An arginine on a helix stands out at this site on an ATP-grasp domain-containing protein from Enterobacteriaceae: both chains of the starting antibody Fv reach for it. The structures here are modeled, and every verdict on binding is a prediction drawn from them, with nothing measured.

Target: LPGPEFSIDILADKGEILAAVGRRKEGAIQYLVNEGSAWELACDCARVMKADGLVNVQTRNDVNGNPVLLETNMRPSGGVGYTLHSGVNLPGLFAAFKLGLMSEDAVIQSARNTFSPVAVRSITDVIVYPESLSNHLN

Starting Fv: VH: QVQLVQSGAEVKKPGASVKVSCKASGYTFNSKPINWVRQAPGQGLEWIGWIYPLFNVPKYNEKFKGRVTMTRDTSISTAYMELSRLRSDDTAVYYCATERKSYEYGLYYWGQGTLVTVSS VL: DIQMTQSPSSLSASVGDRVTITCKASQNRRYYFAWFQQKPGKAPKALIYSADTLVSGVPSRFSGSGSGTDFTLTISSLQPEDFATYYCQQDYYNIITFGQGTKLEIK

Predicted structure:
């Protein structure tokens, strides 16, 4: 599977997709997406599984560019924080939905209206001290 | 150009079974559920169920559970609906239909329909 | 369970009229709501999805509105090709239900 790899974080309500943001991983750069075949496969997987809450689906493209499922996790990805740069705050929407502060319609509308397809550089800046290469940036 | 092309009309006797096919082209067959909807003469639309081809997972309207089987052959991008123990009130046009995109929740693409007539 | 009441069951109108068809759902699910047009002998054709979003290629005289349980389809200036039967649809946790239909006839 040559790739690219995608990690798609999904807010679902018993198989209904309220919001989803994907990260297409190309080296140190991650492109934020809310469409495309990998994003749709991930959402459809969550739909079939009747996923509830914040879940993550990972895919990787084959030699023909078709997405293949790698993994499903009943938790947000470790990189869900990068998805905030799209303007879609999945953990925040989940909390607001569960607390009754936002209706289903409001969550869907918010996710659709705020999404921005940006790219983020997934790097750790290293401040080099004479004695250490420890990472202090972020 | 997405197309759903269905098998031809069928005439069956009560008690028989019918298997209708729906061949998809112009999109990734595995990625969207194929829905089956029927319409009796002069009546409204009635959802029968769907099958998700990639996962081979069907969901049936309870009214038809026990008499309907939905299958697919991914190598030829074709979905099938089989209805058994046919009765005269199963006479209808049977449609396959699918979504355009996840998140849109609408049956955007429709087959041309297959008339199934059940008579003695 | 899911109940949808579509009204009127039939409607007579003239070319150029503004026509409104309503569908009352038992559930508050606007993003899972669609409208279809069907002419005799033909498959249904999608008009509106997500209650208010026009399907590509559908004339702009068609519009949808509503949220919660009350949904409307409006044709702003009726054309001869618009005489057909119209259906609403709701998807509720992967169970699809159609309204009873509204037959729109020429006056």
């Amino acid at each position: 599977l040559p790739g690219p790899e995608f990690s798609i974080d999904i807010l679902a309500d018993k198989g209904e997709i309220l919001a989803a943001v994907g990260r297409r991983k190309e080296g140190a750069i991650q492109y934020l997406v809310n469409e495309g075949s990998a994003w749709e496969l991930a959402c459809d997987c969550a739909r079939v599984m009747k996923a509830d809450g914040l879940v993550n689906v990972q895919t990787r493209n084959d030699v023909n560019g078709n997405p293949v499922l790698l993994e499903t996790n009943m938790r947000p990805s470790g990189g869900v924080g990068y998805t905030l740069h799209s303007g879609v705050n999945l953990p925040g929407l989940f909390a607001a939905f569960k607390l009754g502060l936002m209706s289903e319609d409001a969550v869907i509308q918010s996710a659709r209206n705020t999404f921005s397809p940006v790219a983020v550089r997934s790097i750790t800046d290293v401040i080099v001290y004479p004695e250490s290469l420890s990472n202090h940036l972020n | 150009q997405v197309q759903l092309v269905q098998s031809g009309a069928e005439v069956k006797k009560p008690g028989a079974s019918v298997k209708v096919s729906c061949k998809a082209s112009g999109y990734t067959f595995n990625s969207k559920p194929i829905n089956w909807v029927r319409q009796a003469p002069g009546q409204g639309l009635e959802w029968i169920g769907w099958i998700y081809p990639l996962f081979n997972v069907p969901k049936y309207n309870e009214k038809f559970k026990g008499r309907v089987t939905m299958t697919r052959d991914t190598s030829i991008s074709t979905a099938y609906m089989e209805l058994s123990r046919l009765r005269s009130d199963d006479t209808a046009v049977y449609y396959c239909a699918t979504e355009r995109k996840s998140y849109e929740y609408g049956l955007y693409y429709w087959g041309q329909g297959t008339l199934v007539t059940v008579s003695s | 369970d899911i109940q949808m009441t579509q009204s009127p069951s039939s409607l007579s109108a003239s070319v150029g009229d503004r026509v409104t068809i309503t569908c009352k759902a038992s559930q508050n699910r606007r993003y899972y709501f669609a409208w279809f047009q069907q002419k005799p002998g033909k498959a249904p054709k999608a008009l509106i999805y997500s209650a208010d979003t026009l399907v590509s290629g559908v004339p702009s005289r068609f519009s949808g509105s509503g949220s919660g349980t009350d949904f409307t389809l409006t044709i702003s200036s009726l054309q001869p090709e618009d005489f057909a039967t119209y259906y609403c649809q709701q998807d509720y946790y992967n169970i699809i239900t159609f309204g009873q239909g509204t037959k729109l006839e020429i006056k």

Numbering is sequential along each chain. Antibody residues are marked HC (heavy chain) or LC (light chain), and unmarked ones, like that arginine, Arg47, belong to the target. Each design is built on the reference, the best so far, and compared with it.

HC Y103D with LC Y32F is predicted to be strongly beneficial. HC Asp103 gives up the tyrosine's hydrogen bond to the Leu18 backbone, but still rests against Ile17 and Trp39 and bonds to Arg112 through its own backbone. LC Phe32 loses a hydrogen bond to Glu16 while its ring stays against Glu16, Glu104 and Ile108. HC Lys101 now reaches Asn34, Glu35 and Trp39, so the gain may come from the loop settling differently. Both swaps enter the reference.

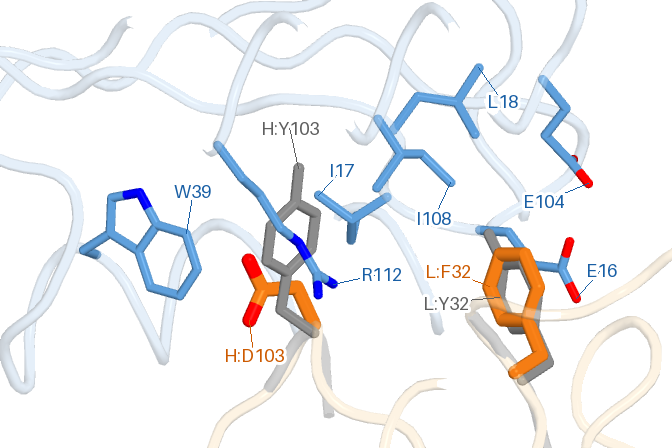
HC Y103D and LC Y32F, with old side chains in gray, new ones in orange, and target residues including Glu16, Trp39 and Arg112 in blue. Throughout, dashed lines are the polar contacts of just the one model drawn; some don't hold up in repeat predictions, and the text doesn't count them.

Pairing HC Y52M with HC E99S is predicted to be strongly deleterious. In the reference, HC Tyr52 lies across Asp44, Arg47 and Val48 and hydrogen-bonds to Arg47, which also forms a salt bridge with HC Glu99. The variant cannot be placed reliably, perhaps because the arginine loses two polar partners at once.

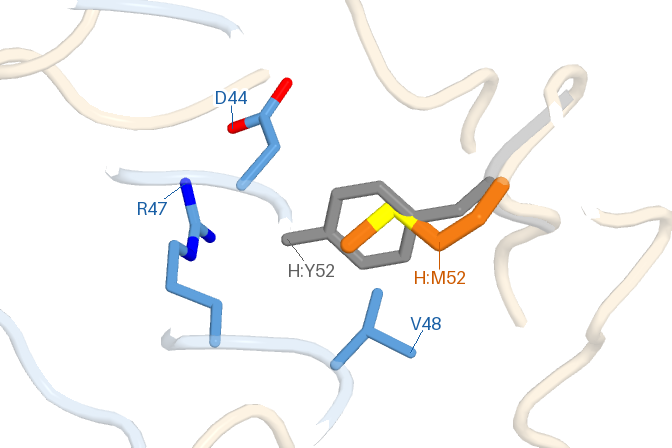
HC Y52M overlaid on the reference pose, near Asp44, Arg47 and Val48.

HC D103N, HC Y105G and LC Y31I together are predicted to be highly deleterious. No trustworthy complex emerges, so only the old contacts offer clues. Glycine removes the side chain that touches Arg47 and bonds to the Ile17 backbone, while isoleucine may not cover Asp105, Ile108, Gln109 and Arg112 as LC Tyr31 does.

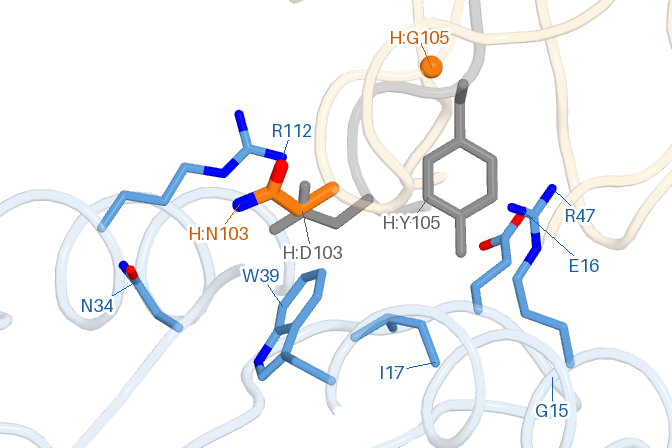
HC D103N and HC Y105G on the reference pose, with Ile17, Trp39 and Arg47.

The design with HC L54I and HC K101E is predicted to be severely deleterious. HC Leu54 normally touches Leu41, and HC Lys101 lies along Glu35 and Trp39 while bonding to the Asn34 backbone. The new arrangement is uncertain, but glutamate would plausibly repel Glu35 and could not donate that hydrogen bond.

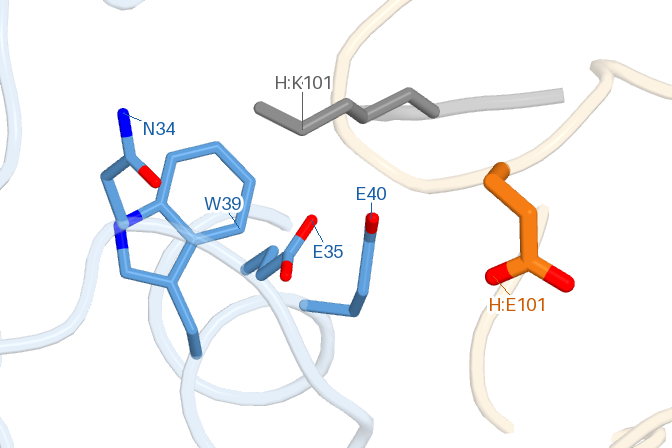
HC K101E superimposed on the reference, beside Asn34, Glu35 and Trp39.

Combining HC D103N with LC F32I is predicted to be strongly deleterious. Asparagine removes the charge near Ile17, Trp39 and Arg112, and isoleucine replaces the flat ring against Glu16, Glu104 and Ile108. Without a dependable model of the complex, either could be responsible.

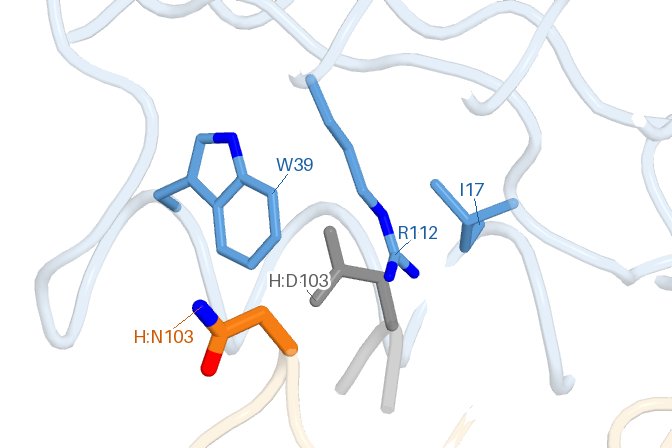
HC D103N placed on the reference pose, among Ile17, Trp39 and Arg112.

HC K101R, HC S102A and HC E104F, all in CDR-H3, are predicted to be beneficial together. HC Arg101 keeps the Asn34 backbone bond and the Trp39 contact. HC Ala102 sheds hydrogen bonds to Asp44 and Arg47, holds Glu40 through its backbone alone, and sets its methyl against Cys43. HC Phe104 leans on Arg112, where glutamate had no lasting partner. Aromatic rings suit arginine's flat charged group, so added packing may outweigh the lost bonds, though no swap is tested alone. All three carry forward.

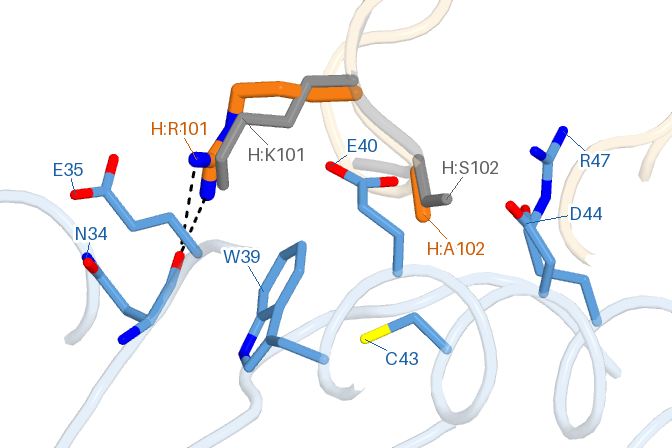
HC S102A and HC K101R with Asn34, Trp39, Glu40 and Cys43.

LC N28I plus LC Y93L is predicted to be highly deleterious. LC Asn28 only grazes Asp105, and its replacement finds no steady partner. The larger loss is probably LC Tyr93, which covers Asp13, Lys14 and Glu16 and hydrogen-bonds to Asp13. Leucine retains only the bond from its backbone to Glu16.

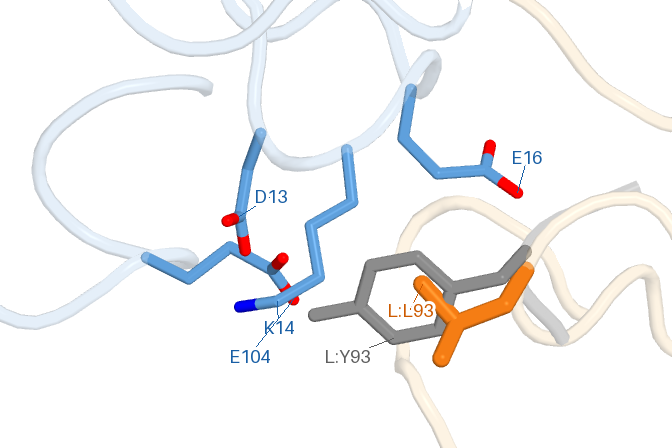
LC Y93L beside Asp13, Lys14 and Glu16.

The combination of HC F55L, HC R100K and LC F32L is predicted to be strongly deleterious. HC position 55 keeps Cys45 and trades Leu69 for Val48, and HC position 100 merely brushes Glu40 either way. LC Leu32, however, loses Glu104 and Ile108 and hardly reaches Glu16. As in the isoleucine design, the missing ring is a reasonable suspect.

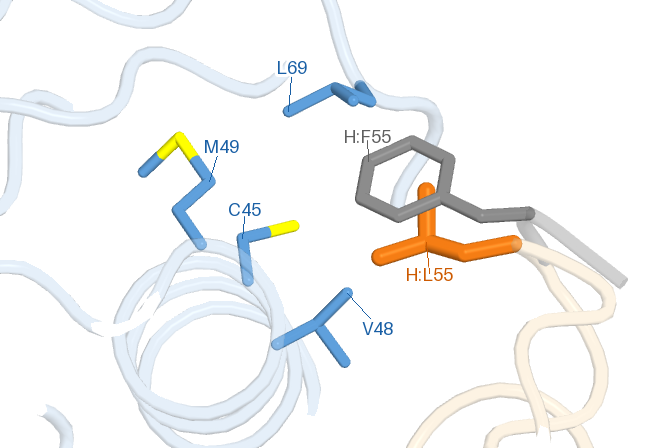
HC F55L near Cys45, Val48 and Leu69.

HC R101Y with LC R29T is predicted to be severely deleterious. LC Arg29 forms salt bridges with Glu16 and Glu104, and HC Arg101 engages Asn34 and Trp39. The variant has no clear placement, possibly because both swaps remove positive charge near acidic target residues.

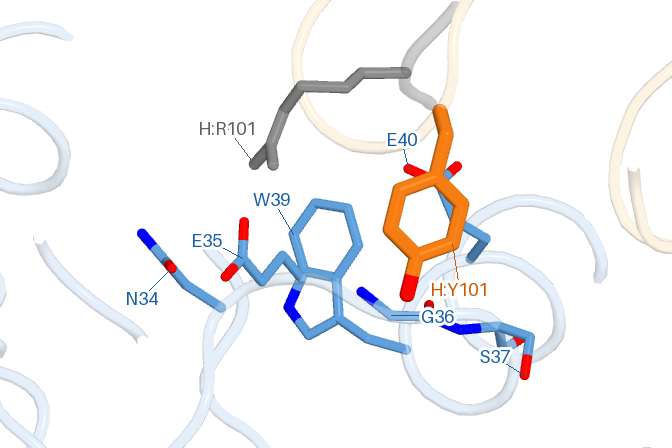
HC R101Y overlaid on the reference, with Asn34, Glu35 and Trp39.

Three swaps to leucine, HC K32L, HC V57L and HC F104L, are predicted to be strongly deleterious. Leucine cannot reproduce the salt bridges from HC Lys32 to Glu40 and Asp44. It may also fit less well where HC Val57 meets Val48 and HC Phe104 meets Arg112, but the complex is too uncertain to tell.

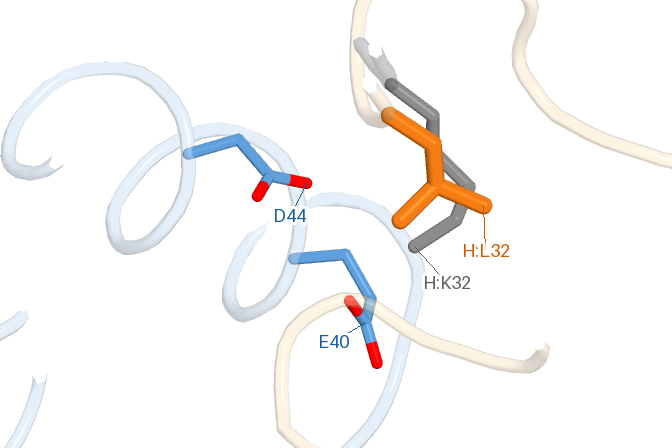
HC K32L on the reference pose, facing Glu40 and Asp44.

LC Y93H with LC N94L is predicted to be neutral. Histidine loses Asp13 but, unlike the earlier leucine at that position, stays against Lys14 and Glu16, and it adds a hydrogen bond to Glu16. LC Leu94 exchanges bonds to Arg47 and the Gly15 backbone for packing against Arg47. Gains and losses seem to cancel, and the reference is unchanged.

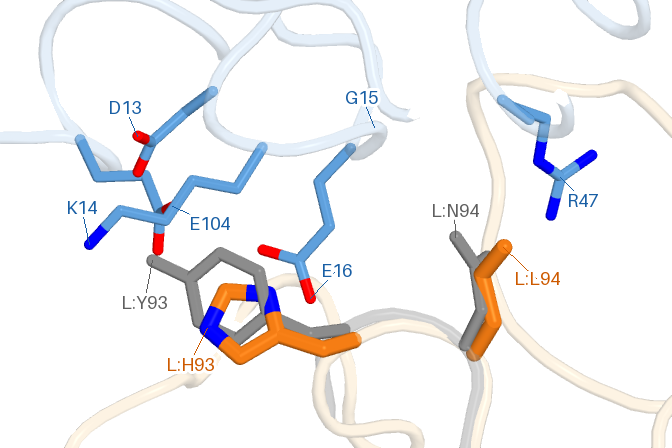
LC Y93H and LC N94L with Asp13, Lys14, Glu16 and Arg47.

Together, HC Y105W, LC R29K and LC D91I are predicted to be highly deleterious. Isoleucine removes an acid uncomfortably close to Glu16, but also its salt bridge to Arg47. Tryptophan may crowd the space by Ile17 and Arg47, and lysine may not span Glu16 and Glu104 as arginine does. There is no reliable structure to check these ideas against.

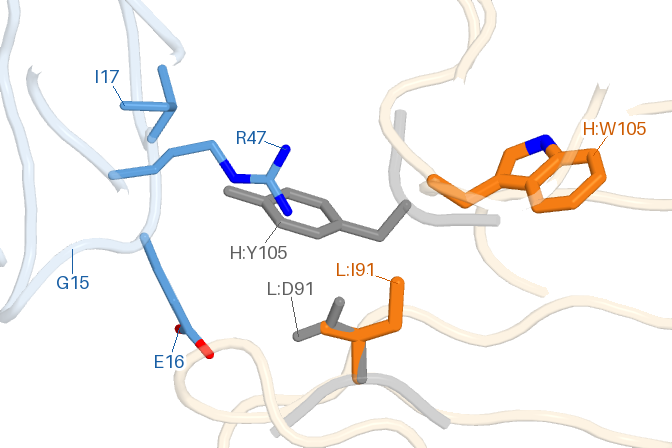
HC Y105W and LC D91I superimposed on the reference, near Glu16, Ile17 and Arg47.

The pair HC S31P and HC Y105H is predicted to be neutral. Proline lets go of Leu41, while histidine loses the Ile17 backbone bond and only skims Arg47. Those contacts appear dispensable, or are offset as HC Phe55 regains Val48. Neither swap is kept.

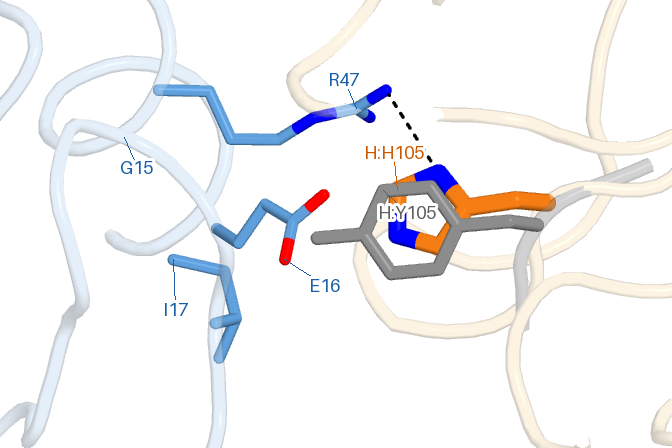
HC Y105H beside Ile17 and Arg47.

HC Y52D alongside LC S50V is predicted to be severely deleterious. In the current reference, HC Tyr52 covers Asp44, Cys45 and Val48 and bonds to the Leu41 backbone, and LC Ser50 bonds to Arg112. The variant's position is unresolved, but aspartate would put a like charge beside Asp44, and valine lacks serine's hydroxyl.

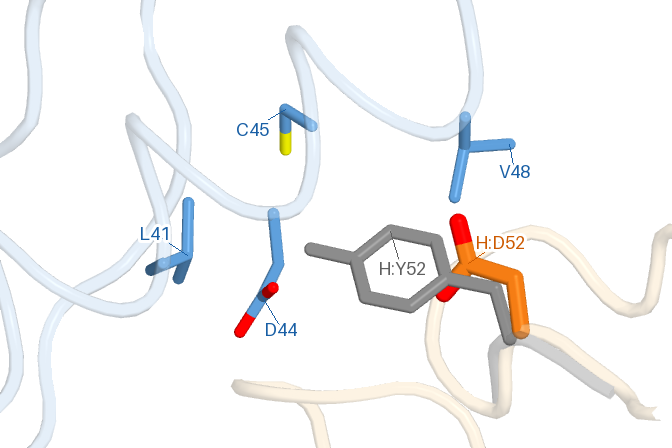
HC Y52D placed on the reference pose, with Leu41, Asp44, Cys45 and Val48.

A design carrying HC Y52L, HC R101Y and LC S50D is predicted to be strongly deleterious. Aspartate could in principle pair with Arg112, the serine's old partner, but the design also gives up the ring over Asp44 and Val48 and the arginine by Asn34. No convincing complex results, so the cause stays open.

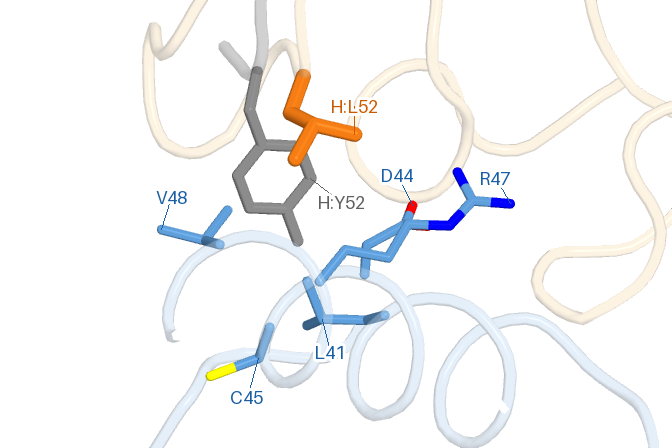
HC Y52L among Asp44, Cys45, Arg47 and Val48.

HC S31T with LC N94Q is predicted to be beneficial. HC Thr31 touches Ser37 in place of Leu41. LC Gln94 gives up asparagine's hydrogen bonds to lie along Arg47 and bond to its backbone, probably helped by the extra reach. HC Tyr52 also returns to Arg47, although HC Lys32 loses Asp44. A closer fit around the arginine may explain the gain, and both swaps are kept.

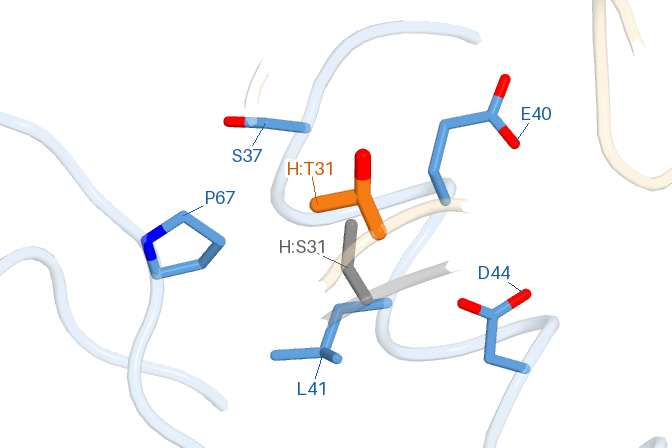
HC S31T near Ser37, Glu40 and Leu41.

This is the best design overall, predicted to be far better than the start, with a confidently modeled interface. It carries HC S31T, K101R, S102A, Y103D and E104F, plus LC Y32F and N94Q.

Final Fv: VH: QVQLVQSGAEVKKPGASVKVSCKASGYTFNTKPINWVRQAPGQGLEWIGWIYPLFNVPKYNEKFKGRVTMTRDTSISTAYMELSRLRSDDTAVYYCATERRADFYGLYYWGQGTLVTVSS VL: DIQMTQSPSSLSASVGDRVTITCKASQNRRYFFAWFQQKPGKAPKALIYSADTLVSGVPSRFSGSGSGTDFTLTISSLQPEDFATYYCQQDYYQIITFGQGTKLEIK

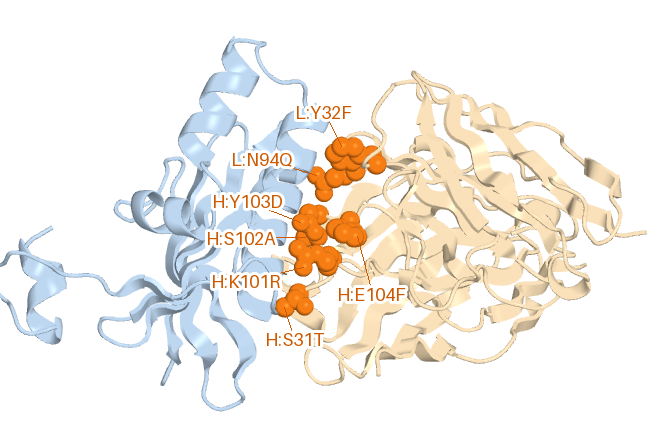
The final complex, with the target pale blue, the binder pale orange and the side chains changed from the start as orange spheres.

The predictions favor a binder that surrounds Arg47 with an acid at HC 99, a tyrosine at HC 52 and a long amide at LC 94, while hydrophobic HC Leu54, HC Phe55 and HC Val57 cover the same helix. In CDR-H3 they favor a positive side chain at HC 101 by Glu35, alanine at HC 102 against Cys43, aspartate at HC 103 by Trp39, and a ring at HC 104 on Arg112. They also favor aromatics at LC 31, LC 32 and LC 93, and positive charges at HC 32 for Glu40 and LC 29 for Glu16 and Glu104.

Because the swaps come in groups, each of these preferences is an inference. Histidine appears tolerated at LC 93 and HC 105, and several hydrogen bonds seem expendable. The changes to avoid, by these predictions, are replacing the rings at HC 52, LC 32 or LC 93 with nonaromatic side chains, and removing positive charges that face the target's acids.